# Minibinder design against a bacterial plasmid stabilization protein

Target, plasmid stabilization protein: MSYEIFFTTKAEKQLTRLAHTDVKKVIQKVGTLTVPLPQNLDIRKMVNTPNFYRLRIGKVRVLFEVDDKTQEIWIRKIKYRGAVYK

Starting minibinder: HMKILKKGKKETSKLIKKAVKEVAKENGFTKKEAKDVLEQALDLSDLVFDLGEERVKSPREARRAIKLAKLYLLSSIERIAELTREAREAKERQ

In silico complex, binder last:
């Protein structure tokens, strides 16, 4: 069984701030997330965390959490490189 | 307590930028390496404060969370720098 993918309310809002073409890329790439994490995606585990990861898609960063107990992937932040969203 | 967290996040971002600059100088990091260390640290800060917004319920908790976040992020910068050095050294051996 594949992991279910959820977006937090903040991540959904952040997605609306991206250019349309970047939204399409994010949805396409995020839709392929599974465990084990796809090696064809630019994913790095976030240092000093047990289960948070960063996916890079061109200039876009997606921060996500993997919950192995519930078999869920939670998309928590979506932002352009170097952006600090409020 | 949302204002307190927002102010703390700004303070923490300034702390991170200063710490990364110092670490980059100490380690002789290239501009590319220093930018990568900074990006990782700022993304981690963004995550930490996002989680803080979900979990913190009082001004007292907010102030404590900011203090702990600063310590955690400074420690994380040291770890990121260590991994950056190790990656450079491994590449040089190949």

Every verdict on binding comes from a predicted interface: structures and outcomes alike are computed, not measured.

## The edge of helix 3 and the acidic face of helix 2

The first candidate is S75I, and its predicted affinity for the target decreases. Ser75, on binder helix 3, only grazes target Asn48, and isoleucine does the same, so the contacts do not explain the loss. Elsewhere, binder Asp46 settles against target Lys77. The starting design remains the incumbent, the best design so far.

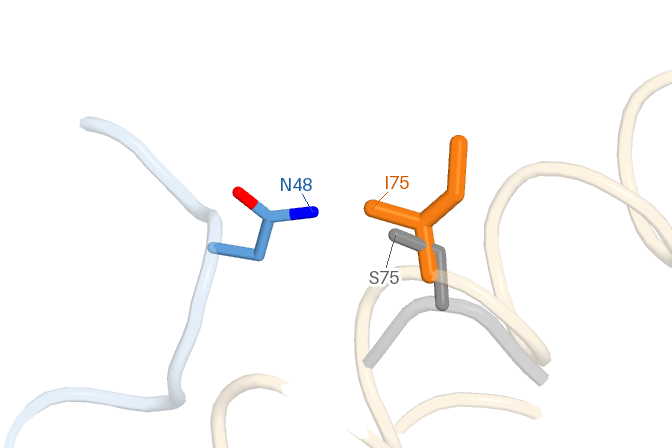
S75I beside target Asn48, with the old side chain in gray, the new one in orange and the target in blue. Here and below, any dashes link polar atoms that lie close in one sampled model; the text follows the consensus of the predictions, so the two can differ.

L42K/S75I is, by prediction, probably a worse binder. On helix 2, Leu42 brushes target Lys79, whereas the lysine brushes target Val84; position 75 still only grazes target Asn48. Added positive charge may suit this basic surface poorly, but S75I loses on its own, so L42K cannot be singled out. Neither swap is kept.

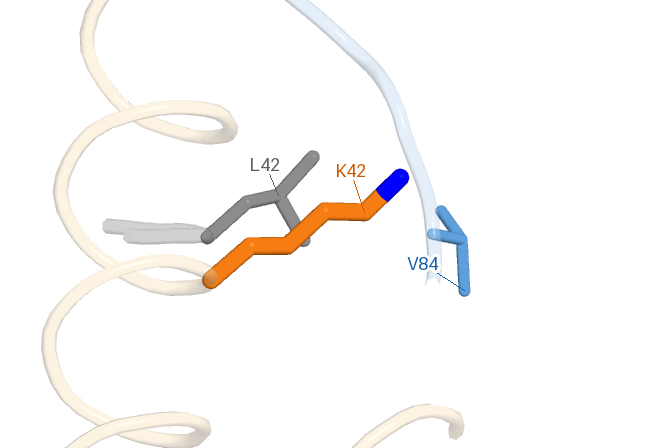
L42K shown with target Val84.

D50I/E54K likely makes the binder far looser than the incumbent in the model, and is dropped. Late in helix 2, Asp50 forms salt bridges with target Lys10 and Lys77, and Glu54 forms one with target Arg76. The variant cannot be placed reliably, so its contacts are unknown. Repulsion between the new Lys54 and target Arg76 is a plausible cause, though the two swaps are not separated.

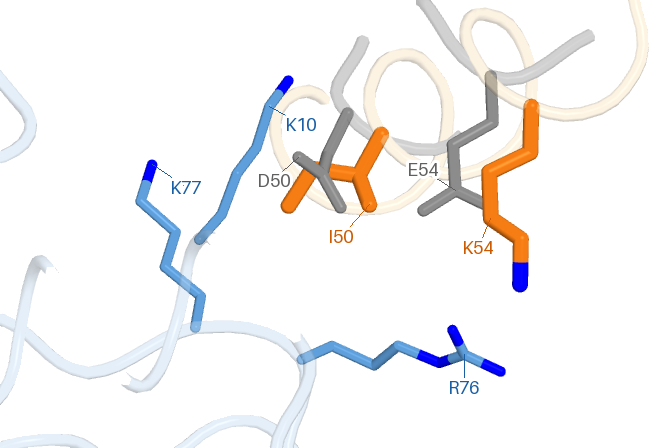
D50I/E54K with target Lys10, Arg76 and Lys77.

The E39Q variant's computed affinity falls. Glu39, on helix 2, lies against target Arg54 and Arg81 and forms salt bridges with target Arg54 and Arg61. Glutamine has nearly the same shape but no charge, and it makes only glancing contact with Arg54 and Arg81. This suggests that charge holds the side chain among these arginines. Glu39 stays.

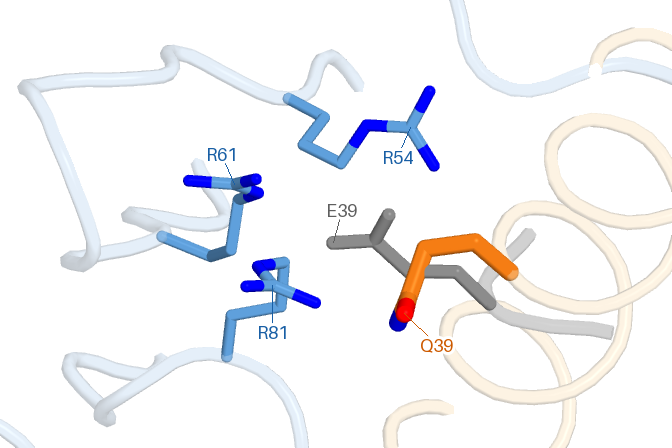
E39Q with target Arg54, Arg61 and Arg81.

D43A comes out of the prediction as a probably worse binder. Asp43, one turn along helix 2, rests on target Arg54 and Leu63 and pairs with the charges of target Arg54 and Lys79. Alanine keeps only the packing against Arg54. The missing salt bridges are the likely cost, and the incumbent stands.

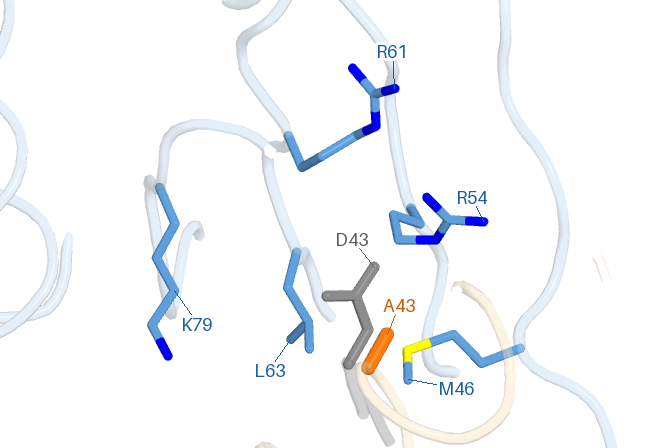
D43A among target Met46, Arg54, Arg61, Leu63 and Lys79.

E39Y/L83I is expected to loosen binding relative to the incumbent. Tyrosine at 39 gives up the salt bridges to target Arg54 and Arg61 and lies against target Gly82 instead. On helix 3, isoleucine at 83 meets target Val47 just as leucine does. The lost charge is the likelier cause, in keeping with E39Q, and neither swap carries forward.

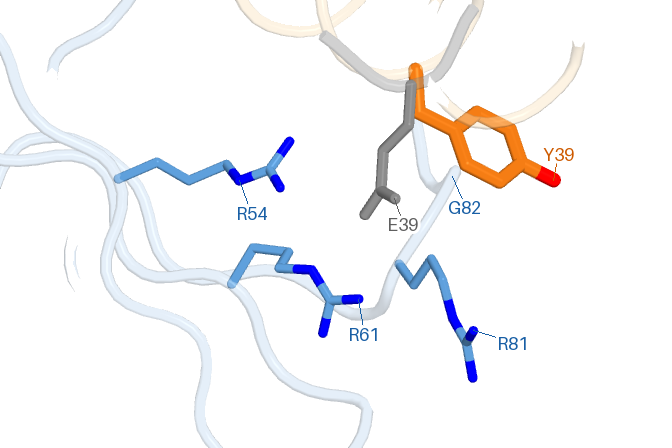
E39Y with target Arg54, Arg61, Arg81 and Gly82.

With K6I/D46P, predicted affinity drops steeply, and the candidate is discarded. Lys6, on helix 1, has no lasting contact with the target, while Asp46, on helix 2, forms salt bridges with target Lys77 and Lys79. The variant yields no trustworthy bound structure. Proline removes the acid and tends to break a helix, either of which could disrupt this face, though K6I may contribute too.

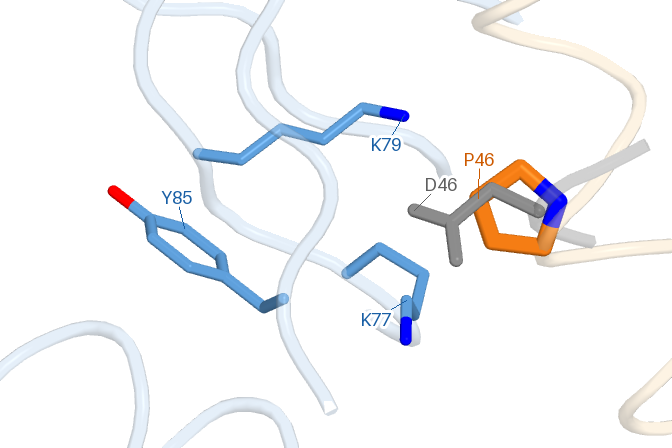
D46P laid onto the earlier design's pose, with target Lys77, Lys79 and Tyr85.

## Helix 1, the end of helix 2 and the contact with target Asn48

K6D is modelled as a probably neutral change. Neither lysine nor aspartate at this helix 1 position engages the target consistently, which may be why reversing the charge is tolerated. Binder Asp46 gains packing on target Lys77, as it does in several losing candidates, so that contact alone says little. The incumbent is unchanged.

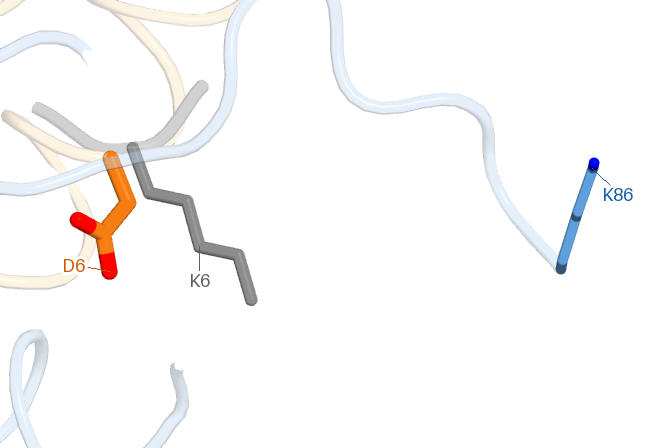
K6D shown with target Lys86.

D50V likely makes the binder tighter than the incumbent, according to the prediction. Valine gives up the salt bridges from helix 2 to target Lys10 and Lys77, but keeps the packing on Lys77 and adds target Arg76. Nearby, binder Leu51 now meets target Phe52 and binder Asp46 rests on target Lys77 and Lys79, while binder Asp43 leaves target Leu63. Lysine and arginine have long hydrocarbon stems, and a small nonpolar group against them seems to serve better here than a charge pair. D50V becomes the incumbent.

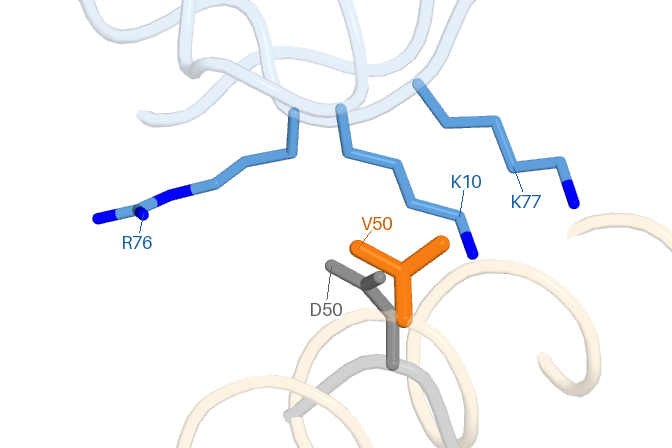
D50V with target Lys10, Arg76 and Lys77.

The E22K variant's predicted affinity increases. Position 22, on helix 1, makes no persistent target contact as either glutamate or lysine. The one gain at the interface is a salt bridge between binder Asp46 and target Lys77, also seen in the starting design. Any effect is presumably indirect, and the contacts give no clear reason for it. E22K joins D50V in the incumbent.

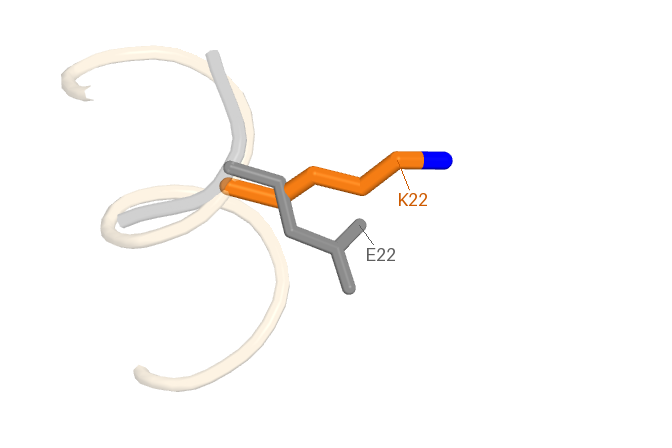
E22K, with no target residue close enough to draw.

K17E/Y72F is computed to be probably neutral and is not adopted. On helix 1, Lys17 has no regular partner, and the glutamate just reaches target Tyr85. On helix 3, phenylalanine keeps the ring packing of Tyr72 on target Asn48 but, lacking the hydroxyl, loses the hydrogen bond to that residue's backbone. Binder Asp46 also loses its salt bridge to target Lys77. Either these bonds matter little or the swaps offset each other.

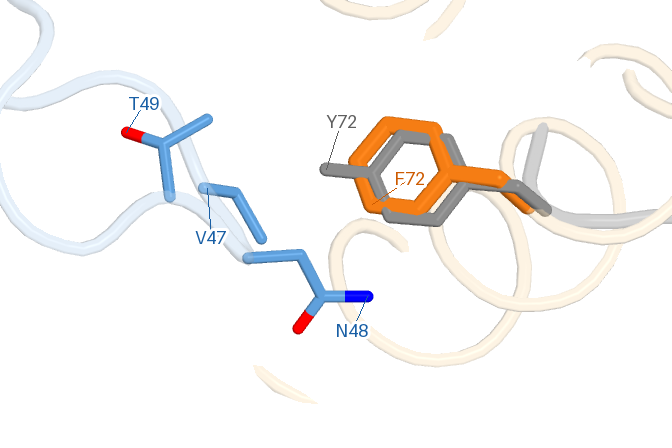
Y72F beside target Val47, Asn48 and Thr49.

K9H/Y72F is predicted to give a tighter binder than the incumbent. Lys9, on helix 1, sits near the like charge of target Lys77, whereas the mostly neutral histidine has no stable target contact. Phe72 again keeps the packing on target Asn48 without the hydrogen bond. Binder Glu53 gains packing on target Lys10 and binder Arg79 on target Asn48, while the bridge from binder Asp46 to target Lys77 is lost. Since Y72F also appears in the previous, neutral candidate, relief of repulsion at position 9 is a reasonable inference, though neither swap is tested alone. Both carry forward.

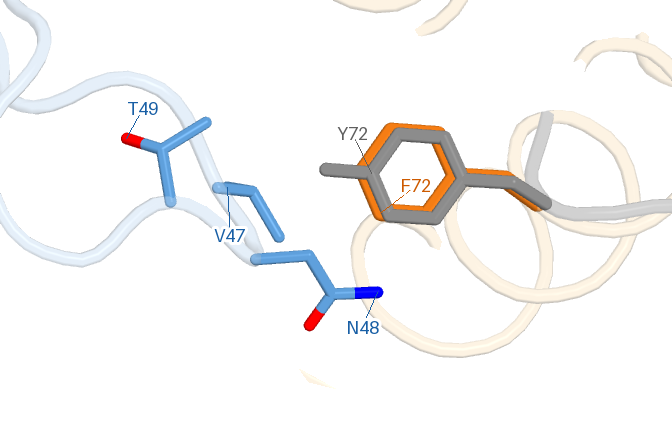
Y72F with target Val47, Asn48 and Thr49.

The F49Y variant's modelled affinity is maintained. Although position 49 is on helix 2, neither ring holds a contact with the target, so the added hydroxyl apparently finds no partner there. Packing on target Lys10 passes from binder Glu53 to binder Val50. The incumbent keeps Phe49.

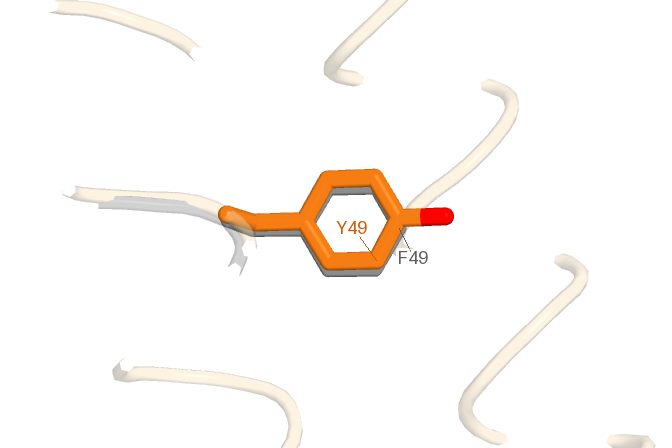
F49Y, with no target residue near enough to be shown.

## The body of helix 2 and its surroundings

Q40M/L47M is, by prediction, probably a far worse binder. Both swaps lie on helix 2. Gln40 skims target Arg44, Val47 and Arg54; methionine presses on Arg44, and the salt bridge from binder Asp36 to that arginine disappears. Leu47 sits on target Met46 and Phe52, and methionine there also reaches target Leu63, Phe64, Glu65 and Arg76. Among other shifts, binder Asp46 and Glu53 lose their packing on target Lys79 and Lys10, respectively. Touching more residues need not mean fitting better: the methionines may unsettle their neighbors, though the blame cannot be divided between them. Both are dropped.

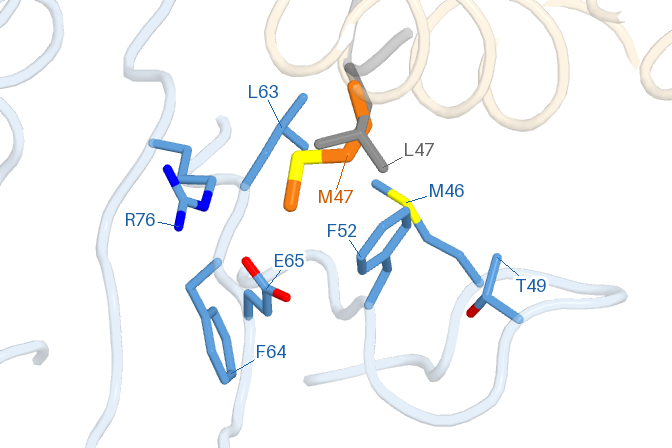
L47M among target Met46, Thr49, Phe52, Leu63, Phe64, Glu65 and Arg76.

H1P/L68D likely tightens binding relative to the incumbent in the model. Neither position 1, at the binder's N-terminus, nor position 68, on helix 3, contacts the target consistently before or after. Binder Lys35 is no longer close to the like charge of target Arg81, and an extra acid may suit a basic partner, but the contacts offer no direct explanation. Both swaps enter the incumbent.

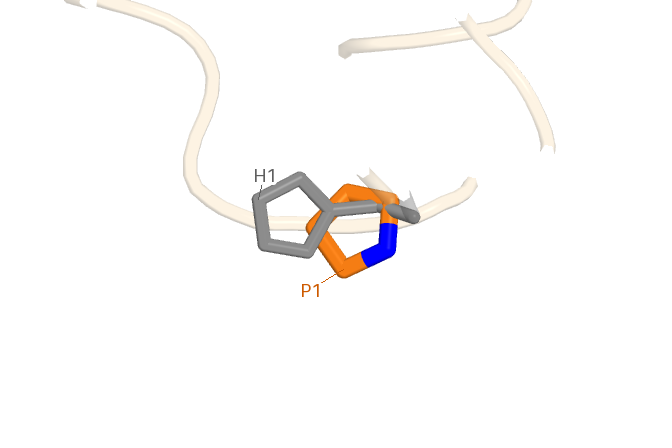
H1P, with no target residue within drawing range.

The D46L variant's predicted affinity decreases sharply. Asp46, in the middle of helix 2, lies against target Lys77 and Lys79 and forms a salt bridge with Lys79. Leucine keeps the packing and adds target Leu63, but cannot pair with a charge. Binder Glu39 and Asp43 also lose their salt bridges to target Arg54. Unlike Asp50, this acid seems to support a wider charged network that extra nonpolar contact cannot replace. Asp46 stays.

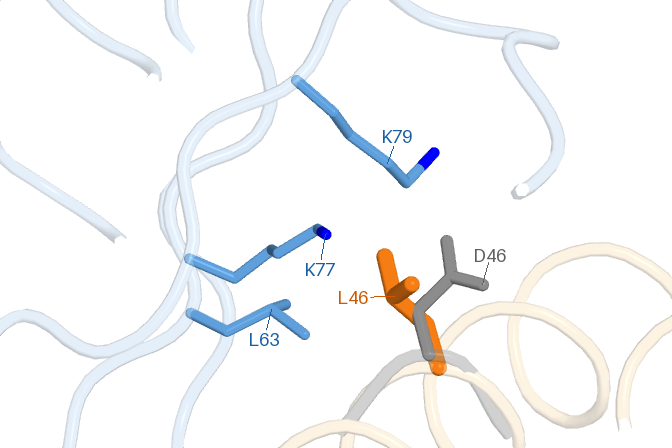
D46L with target Leu63, Lys77 and Lys79.

E39Y/I80K is computed to be probably a much worse binder and is set aside. In the incumbent, Glu39 bridges to target Arg54 and Arg61 and hydrogen-bonds to target Tyr85, while Ile80, on helix 3, rests on target Val47. No dependable complex emerges for the variant. It removes an acid missing from earlier losing candidates and puts a charge at a nonpolar contact, so both swaps may contribute.

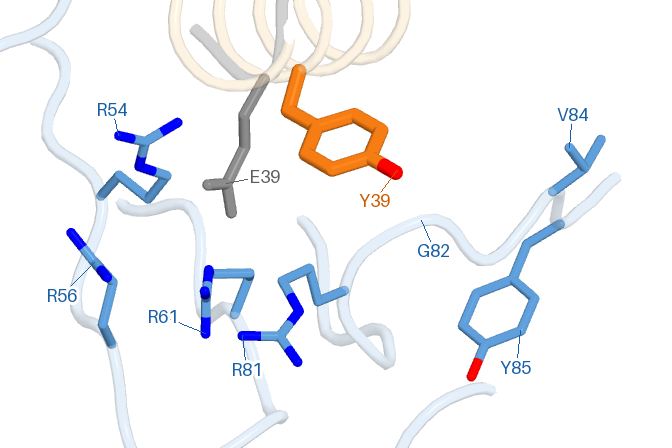
E39Y with target Arg54, Arg56, Arg61, Arg81, Gly82, Val84 and Tyr85.

K35I is expected to leave the binder neither tighter nor looser than the incumbent. Lys35, early in helix 2, lightly brushes target Val84, Tyr85 and Lys86, while isoleucine settles against Tyr85. This contact with the end of the target chain apparently adds little, and the swap is not kept.

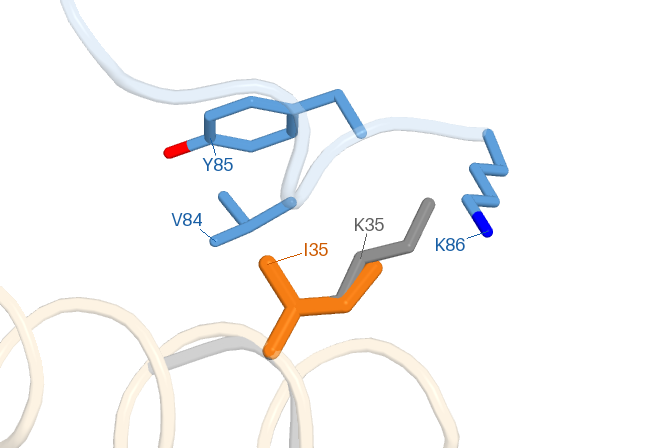
K35I beside target Val84, Tyr85 and Lys86.

## The whole interface

The best design overall is the H1P/L68D candidate, which carries H1P/K9H/E22K/D50V/L68D/Y72F relative to the start. It is predicted to bind far better than the starting design, and its interface is modelled with confidence.

Final minibinder: PMKILKKGHKETSKLIKKAVKKVAKENGFTKKEAKDVLEQALDLSDLVFVLGEERVKSPREARRAIKDAKLFLLSSIERIAELTREAREAKERQ

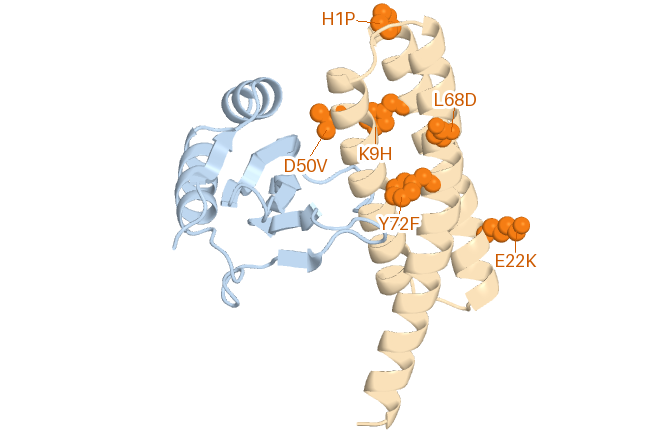
The final complex, with the target in pale blue, the binder in pale orange and the side chains that differ from the start as orange spheres.

The predictions favor a binder that presents a row of acids along helix 2 to this basic target. Binder Glu39 pairs with target Arg54 and Arg61, binder Asp43 with target Arg54 and Lys79, and binder Asp46 with target Lys79. Every candidate that replaces one of them fares worse. Binder Asp36, Glu53 and Glu54 extend the row to target Arg44, Lys10 and Arg76, respectively, though none is tested alone.

Beside the acids, the favored design is nonpolar. Binder Leu44, Leu47 and Leu51 cover target Met46 and Phe52, binder Leu38 meets target Val84, and binder Ile80 and Leu83 rest on target Val47. Binder position 50 does better with valine against the target's lysines than with aspartate. Binder Phe72, Ser76 and Arg79 surround target Asn48, where the ring at 72 appears not to need a hydroxyl.

The predictions argue against trading the central acids for neutral side chains, even ones that add packing. Less directly, because the evidence comes from paired swaps, they disfavor proline within helix 2, methionines at 40 and 47 together, and lysine at 9, 54 or 80, where it would face a target positive charge or a nonpolar contact. Swaps away from the interface can also improve predicted binding, but the contacts give little guidance on which ones will.